The surface covered by the binder is a patch of hydrophobic strand residues, bordered by an acidic helix and several loops, on the N-terminal domain of a Lachnospiraceae resolvase. The binder is a nanobody of 117 residues, and both chains are numbered sequentially as shown. All structures and all changes in binding described here are computational predictions, unconfirmed by measurement.

Target sequence: MEQKIFRMNNEQQVEGKETRVPKGQGVIFIKTRMSDNKIHDLVSEMKAVAEETNVDVVDVIVDEFASHDIDRDDISRLSEWMENSRVGIIFVKSITDITDDDEDLEKFIERAMYFDMIIVDFTNHVIIAPYVPEGDVE

Starting nanobody: QVQLVESGGGLVQPGGSLRLSCAASRSIDGSTVVGWYRQAPGKERESVASHFSDRFIFYADSVKGRFTISRDNAKNTVYLQMNSLKPEDTAVYYCTTFNLNTRRESWGQGTQVTVSS

A model of the two together, with the target as the first chain:
């Protein structure tokens, strides 16, 4: 796996005015069945990365349940942060922790890009960000 | 907008070393992800190494243990130390930045690395 920046072109942009999400604030989302000590260590490491990149972590969502349903409470909590423009960066243990359904995951990522989110995947070393074509800086 | 200029490429024998440098026209800070990509003729561009933070550094499997990415924010410079070079490492190497706050990506013009007897 490689760390890279994927950009998705979101053609349904917010009308007329660039509404800027808070870029210095982020949320951590982890789906795991690890022990409490291992969860603490992982969260501490993710917070250290956030600090080194000037991101204030405002919520830590730890989903310890078996369900991968896209509508589950922990995803709804994450979506509320994203959709109300209250954070600009989502740190995940793995993007596939969001859901194990490929179509629902693609829709989640498209929606995240619509809200100008950056997603940082710690397991796969992937950064997903909204696409800005190089020739469109007018 | 950040302009990036790579240097340090060249012709080297297998087993040799090169150090690539990338000078940025503006300050790079902790919110700036830096990386190196390469593209061989007829192949797609691939990520070689990326530095998100000192705790979050990526290397492609093909270069692990041989290449080291580093950065000096005070000098606005990104480095790629390339050791134990192989003919398969022959490519144009591009320096990249991505700023987490502005969402802007910058690419350098590239520097040629050729590993040949």
């Amino acid at each position: 796996m490689e760390q890279k920046i994927f950009r998705m072109n979101n053609e349904q942009q917010v009308e007329g005015k660039e509404t800027r999400v808070p870029k210095g604030q982020g949320v951590i989302f982890i789906k795991t069945r690890m022990s409490d000590n291992k969860i603490h260590d992982l969260v501490s490491e993710m917070k250290a990365v956030a600090e080194e990149t000037n991101v204030d972590v405002v919520d830590v969502i730890v989903d310890e349940f078996a369900s991968h349903d896209i509508d589950r409470d922990d995803i709804s909590r994450l979506s509320e942060w994203m959709e109300n423009s209250r954070v600009g960066i989502i740190f995940v243990k793995s993007i596939t922790d969001i859901t194990d359904d490929d179509e629902d995951l693609e829709k989640f990522i498209e929606r995240a890009m619509y809200f100008d989110m950056i997603i940082v995947d710690f397991t796969n070393h992937v950064i997903i960000a909204p696409y800005v074509p190089e020739g469109d800086v007018e | 907008q950040v302009q990036l200029v790579e240097s340090g490429g060249g012709l080297v024998q297998p087993g040799g070393s090169l150090r690539l440098s990338c000078a940025a026209s503006r300050s790079i800070d902790g919110s700036t992800v830096v990386g190196w990509y390469r593209q061989a003729p007829g192949k797609e561009r691939e990520s070689v190494a990326s530095h998100f933070s000192d705790r979050f550094i990526f290397y492609a499997d093909s270069v692990k243990g041989r290449f080291t990415i580093s950065r000096d924010n005070a000098k606005n410079t990104v480095y790629l130390q390339m050791n134990s070079l192989k003919p398969e490492d022959t490519a144009v190497y591009y320096c990249t930045t991505f700023n987490l706050n502005t969402r802007r990506e910058s690419w350098g013009q590239g520097t040629q690395v050729t590993v040949s007897s």

Each candidate is compared with the parent, the best design up to that point. The first, p.Gly30Lys + p.Leu100Ile, alters a CDR1 glycine that only grazes the target helix and a CDR3 leucine resting on target Thr53 and Ile118. Predicted binding is stronger, and this candidate becomes the parent. Lys30 lies against target Glu52 and Thr53, while Ile100 meets target Ile89 and Ile118. Added helix contact or a better hydrophobic fit could be responsible, but the two are not separated here.

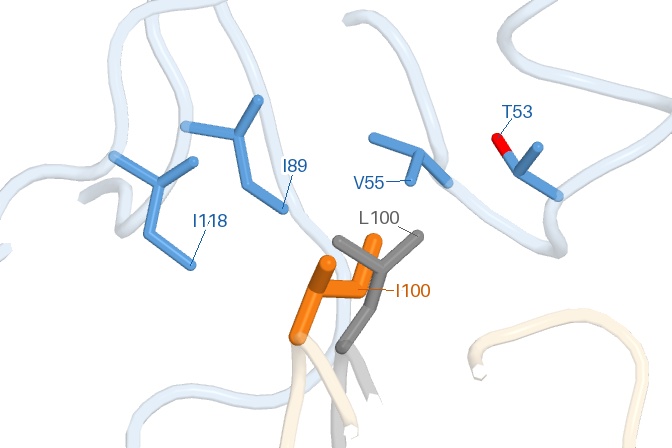
The p.Leu100Ile site with target Thr53, Val55, Ile89 and Ile118; in the close-ups, the old side chain is gray, the new one orange and target residues blue. Only one of the repeated predictions is pictured each time, with dashes for its possible hydrogen bonds; only those that persist from model to model count as bonds in the text.

In CDR3, p.Asn101Gly removes a side chain that hydrogen-bonds to the backbone of target Gly24. Predicted binding is essentially unchanged, and the parent stays. Glycine makes no persistent contact, so the bond probably contributes little, as is common where water competes for polar groups.

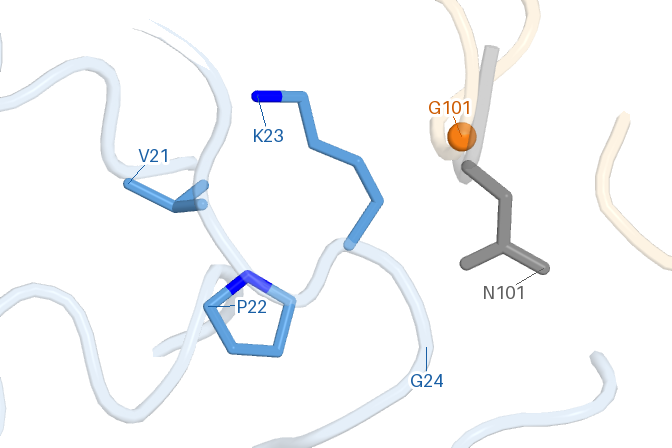
The p.Asn101Gly site with target Val21, Pro22, Lys23 and Gly24.

The CDR2 candidate p.Phe56Ile + p.Phe58Met replaces two rings. Phe56 lies against target Val49, Val120, Asp121, Phe122 and His125, and Phe58 against target Gln3. The pair is predicted to weaken binding. Ile56 retains only target Phe122 and His125, while Met58 touches Gln3 and His125. The smaller side chain at 56 may leave hydrophobic surface uncovered, although the methionine could also contribute.

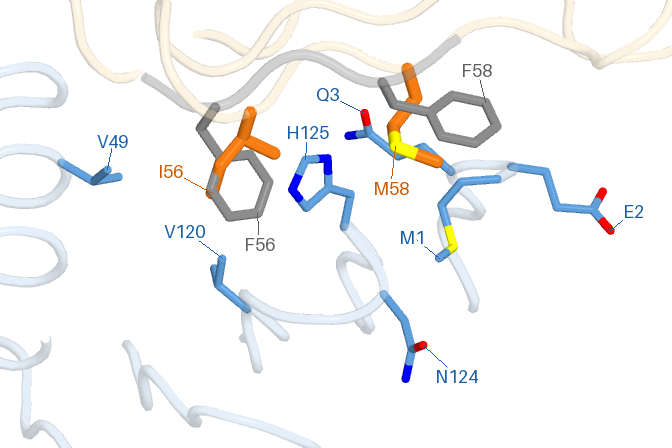
The p.Phe56Ile + p.Phe58Met sites with target Met1, Glu2, Gln3, Val49, Val120, Asn124 and His125.

With p.Phe56Asn, the ring spanning target Val49, Val120 and Phe122 is changed alone. This mutation is computed to be unfavorable. Asparagine gives up the packing and hydrogen-bonds to target Gln3 instead. Both replacements at 56 are thus consistent with a need for a broad nonpolar side chain.

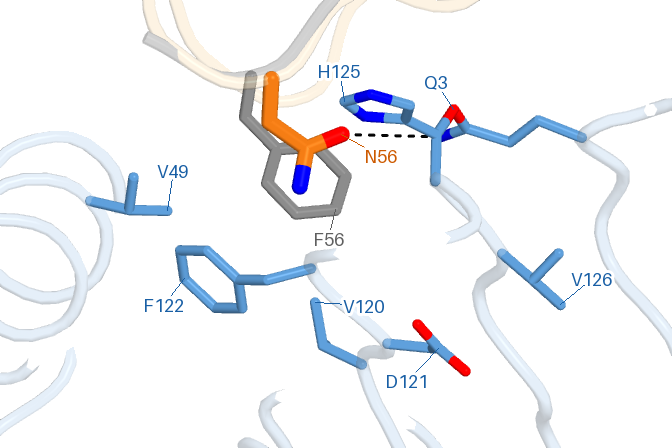
The p.Phe56Asn site with target Gln3, Val49, Val120, Asp121, Phe122, His125 and Val126.

The candidate p.Ser53Thr + p.Arg103Leu changes a CDR2 serine hydrogen-bonded to target Glu52, together with a CDR3 arginine. That arginine forms a salt bridge with target Asp116, bonds to the backbone of Gly88 and Asp116, and rests on Ile118. Predicted binding is weaker. The binder's Thr53 preserves the serine's bond, whereas Leu103 offers only packing, against target Asp116, Ile118 and Pro130, and the nanobody shifts. Losing the arginine's polar interactions is the likelier cause, though it is not isolated.

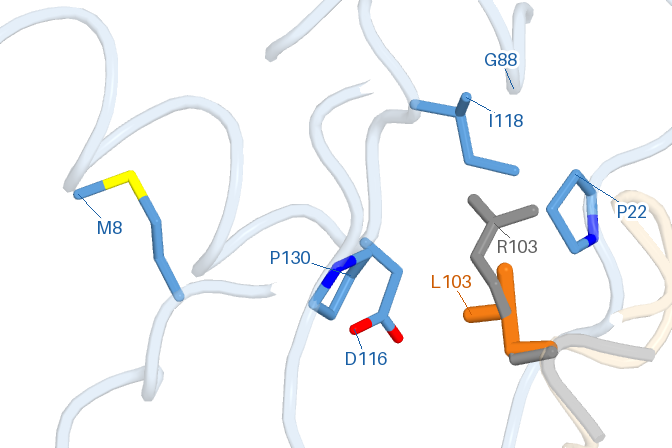
The p.Arg103Leu site with target Met8, Pro22, Gly88, Asp116, Ile118 and Pro130.

In CDR1, p.Lys30Asn shortens the side chain lying on target Glu52 and Thr53. The mutation has no appreciable effect on predicted binding, so lysine is retained. Asparagine merely brushes the end of the helix, which suggests that the lysine's charge and packing are dispensable.

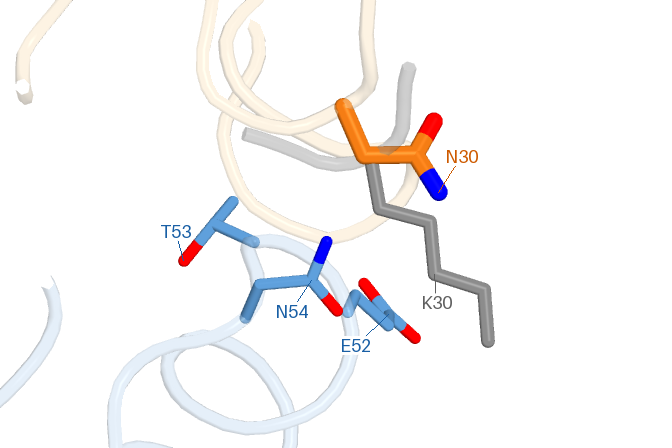
The p.Lys30Asn site with target Glu52, Thr53 and Asn54.

In p.Phe52Leu + p.Glu105Asp, the residues replaced are a CDR2 ring contacting target Val49, Thr53, Val120 and Ile127, and a CDR3 glutamate salt-bridged to target Arg7. Predicted binding stays about level, and neither mutation is kept. In a shifted complex, Leu52 holds target Thr53 and Ile127, and Asp105 touches Arg7 without the salt bridge. Neither ring nor bridge appears essential, although opposing effects could cancel.

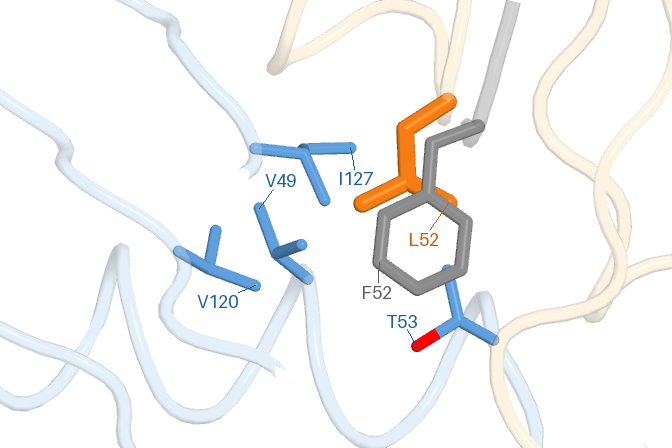
The p.Phe52Leu site with target Val49, Thr53, Val120 and Ile127.

The candidate p.Ile57Pro + p.Ile100Leu alters a CDR2 residue barely in reach of target His125 and reverts the isoleucine seated on target Ile89 and Ile118. It is predicted to impair binding severely. Pro57 remains marginal, Leu100 keeps both partners and adds target Thr53, and the binder moves. These contacts explain little; proline, which restricts the backbone and lacks an amide hydrogen, may distort CDR2, but the reversion may share responsibility.

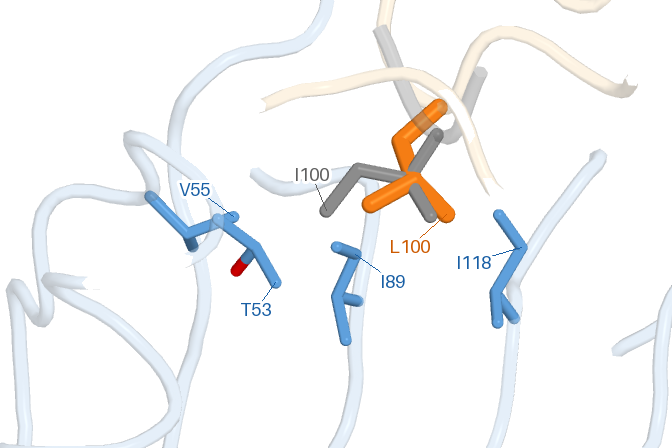
The p.Ile100Leu site with target Thr53, Val55, Ile89 and Ile118.

The single mutation p.Glu105Leu removes the charge paired with target Arg7. It is predicted to improve binding and is carried into a new parent. The nanobody repositions, with Leu105 against target Phe6 and Tyr131 and its backbone hydrogen-bonded to that of target Val132 and Glu134. The binder's Phe98 also gains target Tyr131. Nonpolar packing and backbone pairing with the target's C-terminal segment apparently outweigh the salt bridge.

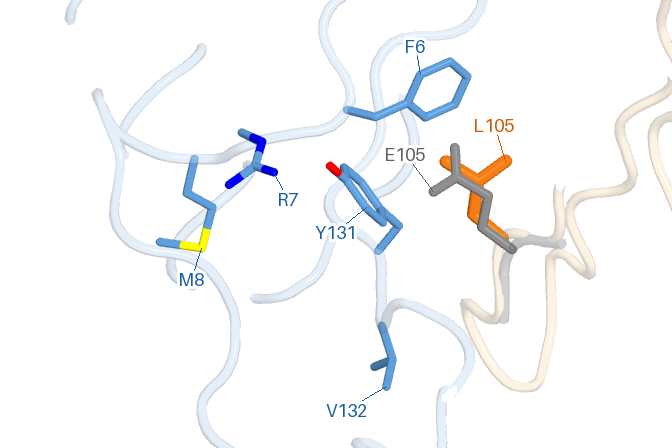
The p.Glu105Leu site with target Phe6, Arg7, Met8, Tyr131 and Val132.

The candidate p.Arg104Tyr + p.Leu105Ile changes that leucine, with its aromatic partners and backbone bonds, and a neighboring arginine that skims target Val132 and Pro133. The combination is computed to be unfavorable. Tyr104 reaches target Glu11, while Ile105 touches only Val132, and the backbone pairing disappears as the binder shifts. Branching close to the backbone may suit position 105 poorly, or the tyrosine may displace the loop.

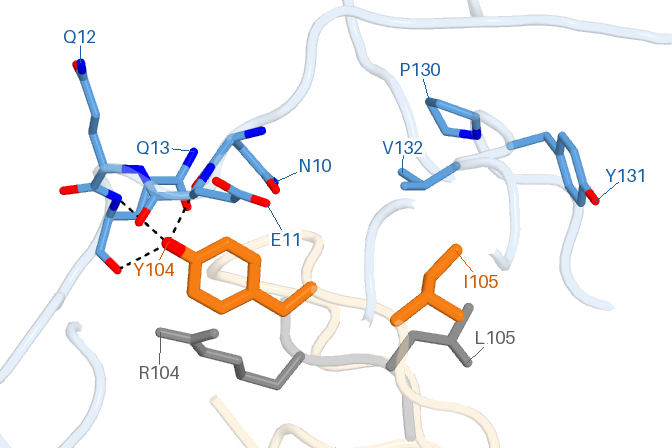
The p.Arg104Tyr + p.Leu105Ile sites with target Asn10, Glu11, Gln12, Gln13, Pro130, Tyr131 and Val132.

With p.Ser31Val + p.Phe52Ser, the binder exchanges a CDR1 hydroxyl bonded to the backbone of target Thr53 and the ring now lying on target Val49, Thr53 and Ile127. Predicted binding is much weaker. Neither new residue makes substantial contact, and the binder's Arg55 loses its salt bridge to target Glu45. Valine cannot supply the hydrogen bond and serine is probably too small and polar for the hydrophobic patch, but their shares are unknown.

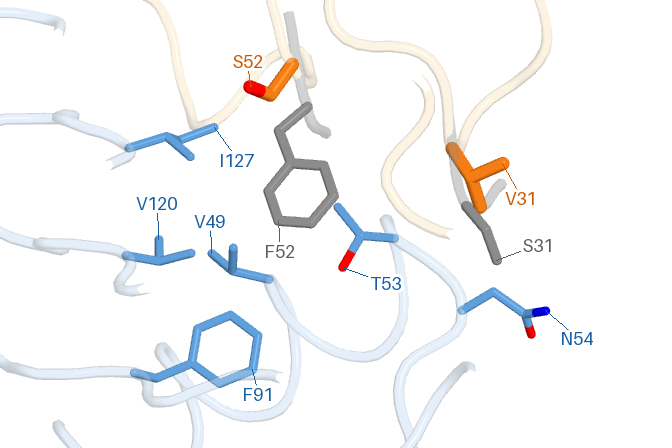
The p.Ser31Val + p.Phe52Ser sites with target Val49, Thr53, Asn54, Phe91, Val120 and Ile127.

Applied alone, p.Phe52Leu puts an aliphatic group in place of the same ring on target Val49, Thr53 and Ile127. The change is computed to be roughly neutral and is not adopted. Leucine contacts target Val49, Thr53, Ile89 and Val120. As the complex adjusts, the backbone of binder Ile57 bonds to target His125, while the salt bridge from binder Arg55 to target Glu45 is lost. Hydrophobic bulk seems to matter more here than aromaticity.

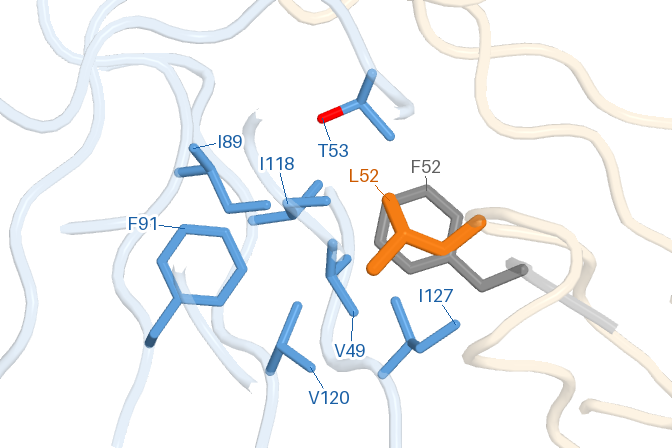
The p.Phe52Leu site with target Val49, Thr53, Ile89, Phe91, Ile118, Val120 and Ile127.

The candidate p.Phe52Thr + p.Ile57Tyr again replaces this ring on the hydrophobic patch, along with the isoleucine at the edge of target His125. It is predicted to weaken binding greatly. No reliable arrangement of the complex emerges, so new contacts cannot be assigned. Threonine may underfill the site, as proposed for serine, though the tyrosine could also be disruptive.

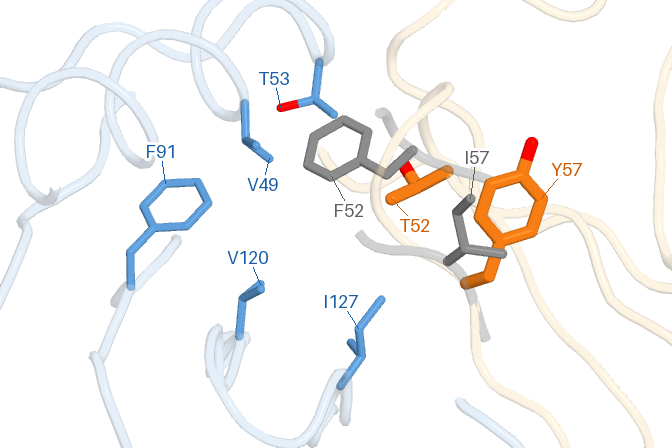
The p.Phe52Thr + p.Ile57Tyr sites with target Val49, Thr53, Phe91, Val120 and Ile127.

In CDR3, p.Phe98Trp + p.Thr102Tyr enlarges a ring contacting target Phe6, Ile118, Ala129 and Tyr131, and a threonine that scarcely meets target Val132. The pair is computed to be strongly unfavorable. Trp98 lies on target Asp116, Ile118 and Pro130, and Tyr102 on Val21 and Pro22. The binder shifts, and its Arg103 loses the bond to the backbone of target Gly88. The added bulk may force the loop out of its seat, with either mutation potentially responsible.

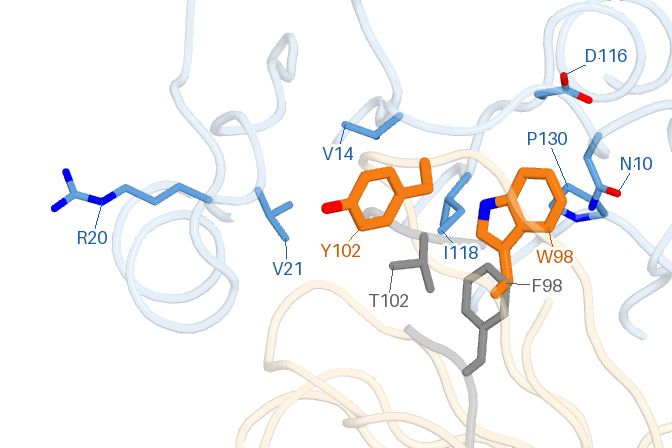
The p.Phe98Trp + p.Thr102Tyr sites with target Asn10, Val14, Arg20, Val21, Asp116, Ile118 and Pro130.

The candidate p.Phe52Leu + p.Asn101Gly replaces the ring on target Val49, Thr53 and Ile127 and an asparagine now only near target Pro22 and Gly24. It is predicted to strengthen binding, and both mutations are retained. Leu52 has the same partners as when introduced alone, and Gly101 makes little contact. In the shifted complex, binder Ser50 gains target Ile127, and binder Phe58 gains target Val126 and Ile127. Since leucine alone is neutral in this parent, glycine appears necessary for the gain, perhaps by letting CDR3 relax; its neutral result in the earlier parent suggests a dependence on context.

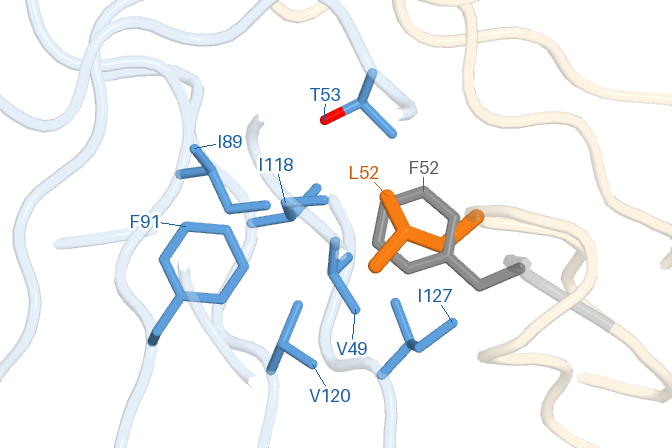
The p.Phe52Leu site with target Val49, Thr53, Ile89, Phe91, Ile118, Val120 and Ile127.

This last candidate, carrying p.Gly30Lys + p.Phe52Leu + p.Leu100Ile + p.Asn101Gly + p.Glu105Leu, is the best overall. Its interface is modelled with confidence, and its predicted binding is far stronger than that of the starting nanobody.

Final nanobody: QVQLVESGGGLVQPGGSLRLSCAASRSIDKSTVVGWYRQAPGKERESVASHLSDRFIFYADSVKGRFTISRDNAKNTVYLQMNSLKPEDTAVYYCTTFNIGTRRLSWGQGTQVTVSS

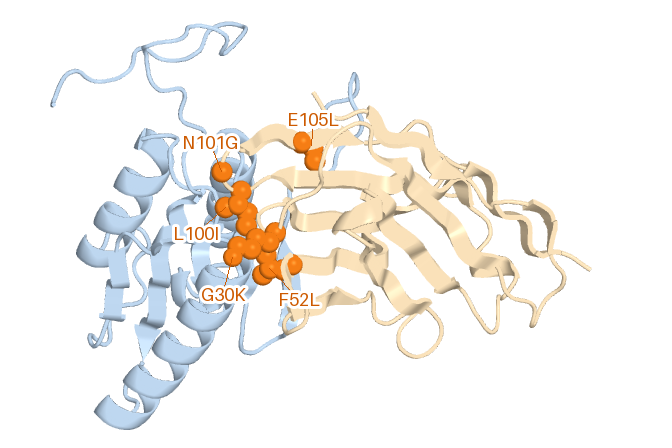
The final complex, with the target in pale blue, the binder in pale orange and side chains that differ from the start as orange spheres.

The predictions favor a binder that covers the target's hydrophobic strands with well-fitted nonpolar side chains: leucine or phenylalanine at 52 against target Val49 and Thr53, phenylalanine at 56 against target Val120 and Phe122, and, less certainly, Phe98 and Ile100 against target Ile118 and Ile89 respectively. Leucine at 105, beside target Tyr131, is preferred to glutamate, and glycine at 101 helps in the company of Leu52 and Leu105. At the polar rim, the favored designs keep binder Ser31 bonded to the target helix, Ser53 and Arg55 engaging target Glu52, and Arg103 donating hydrogen bonds to the target backbone, while position 30 accepts lysine or asparagine. The clearest thing to avoid is a small polar residue at 56. On the evidence of paired mutations only, the predictions also disfavor small polar residues at 52, proline or tyrosine at 57, loss of Arg103, and larger aromatic residues within CDR3.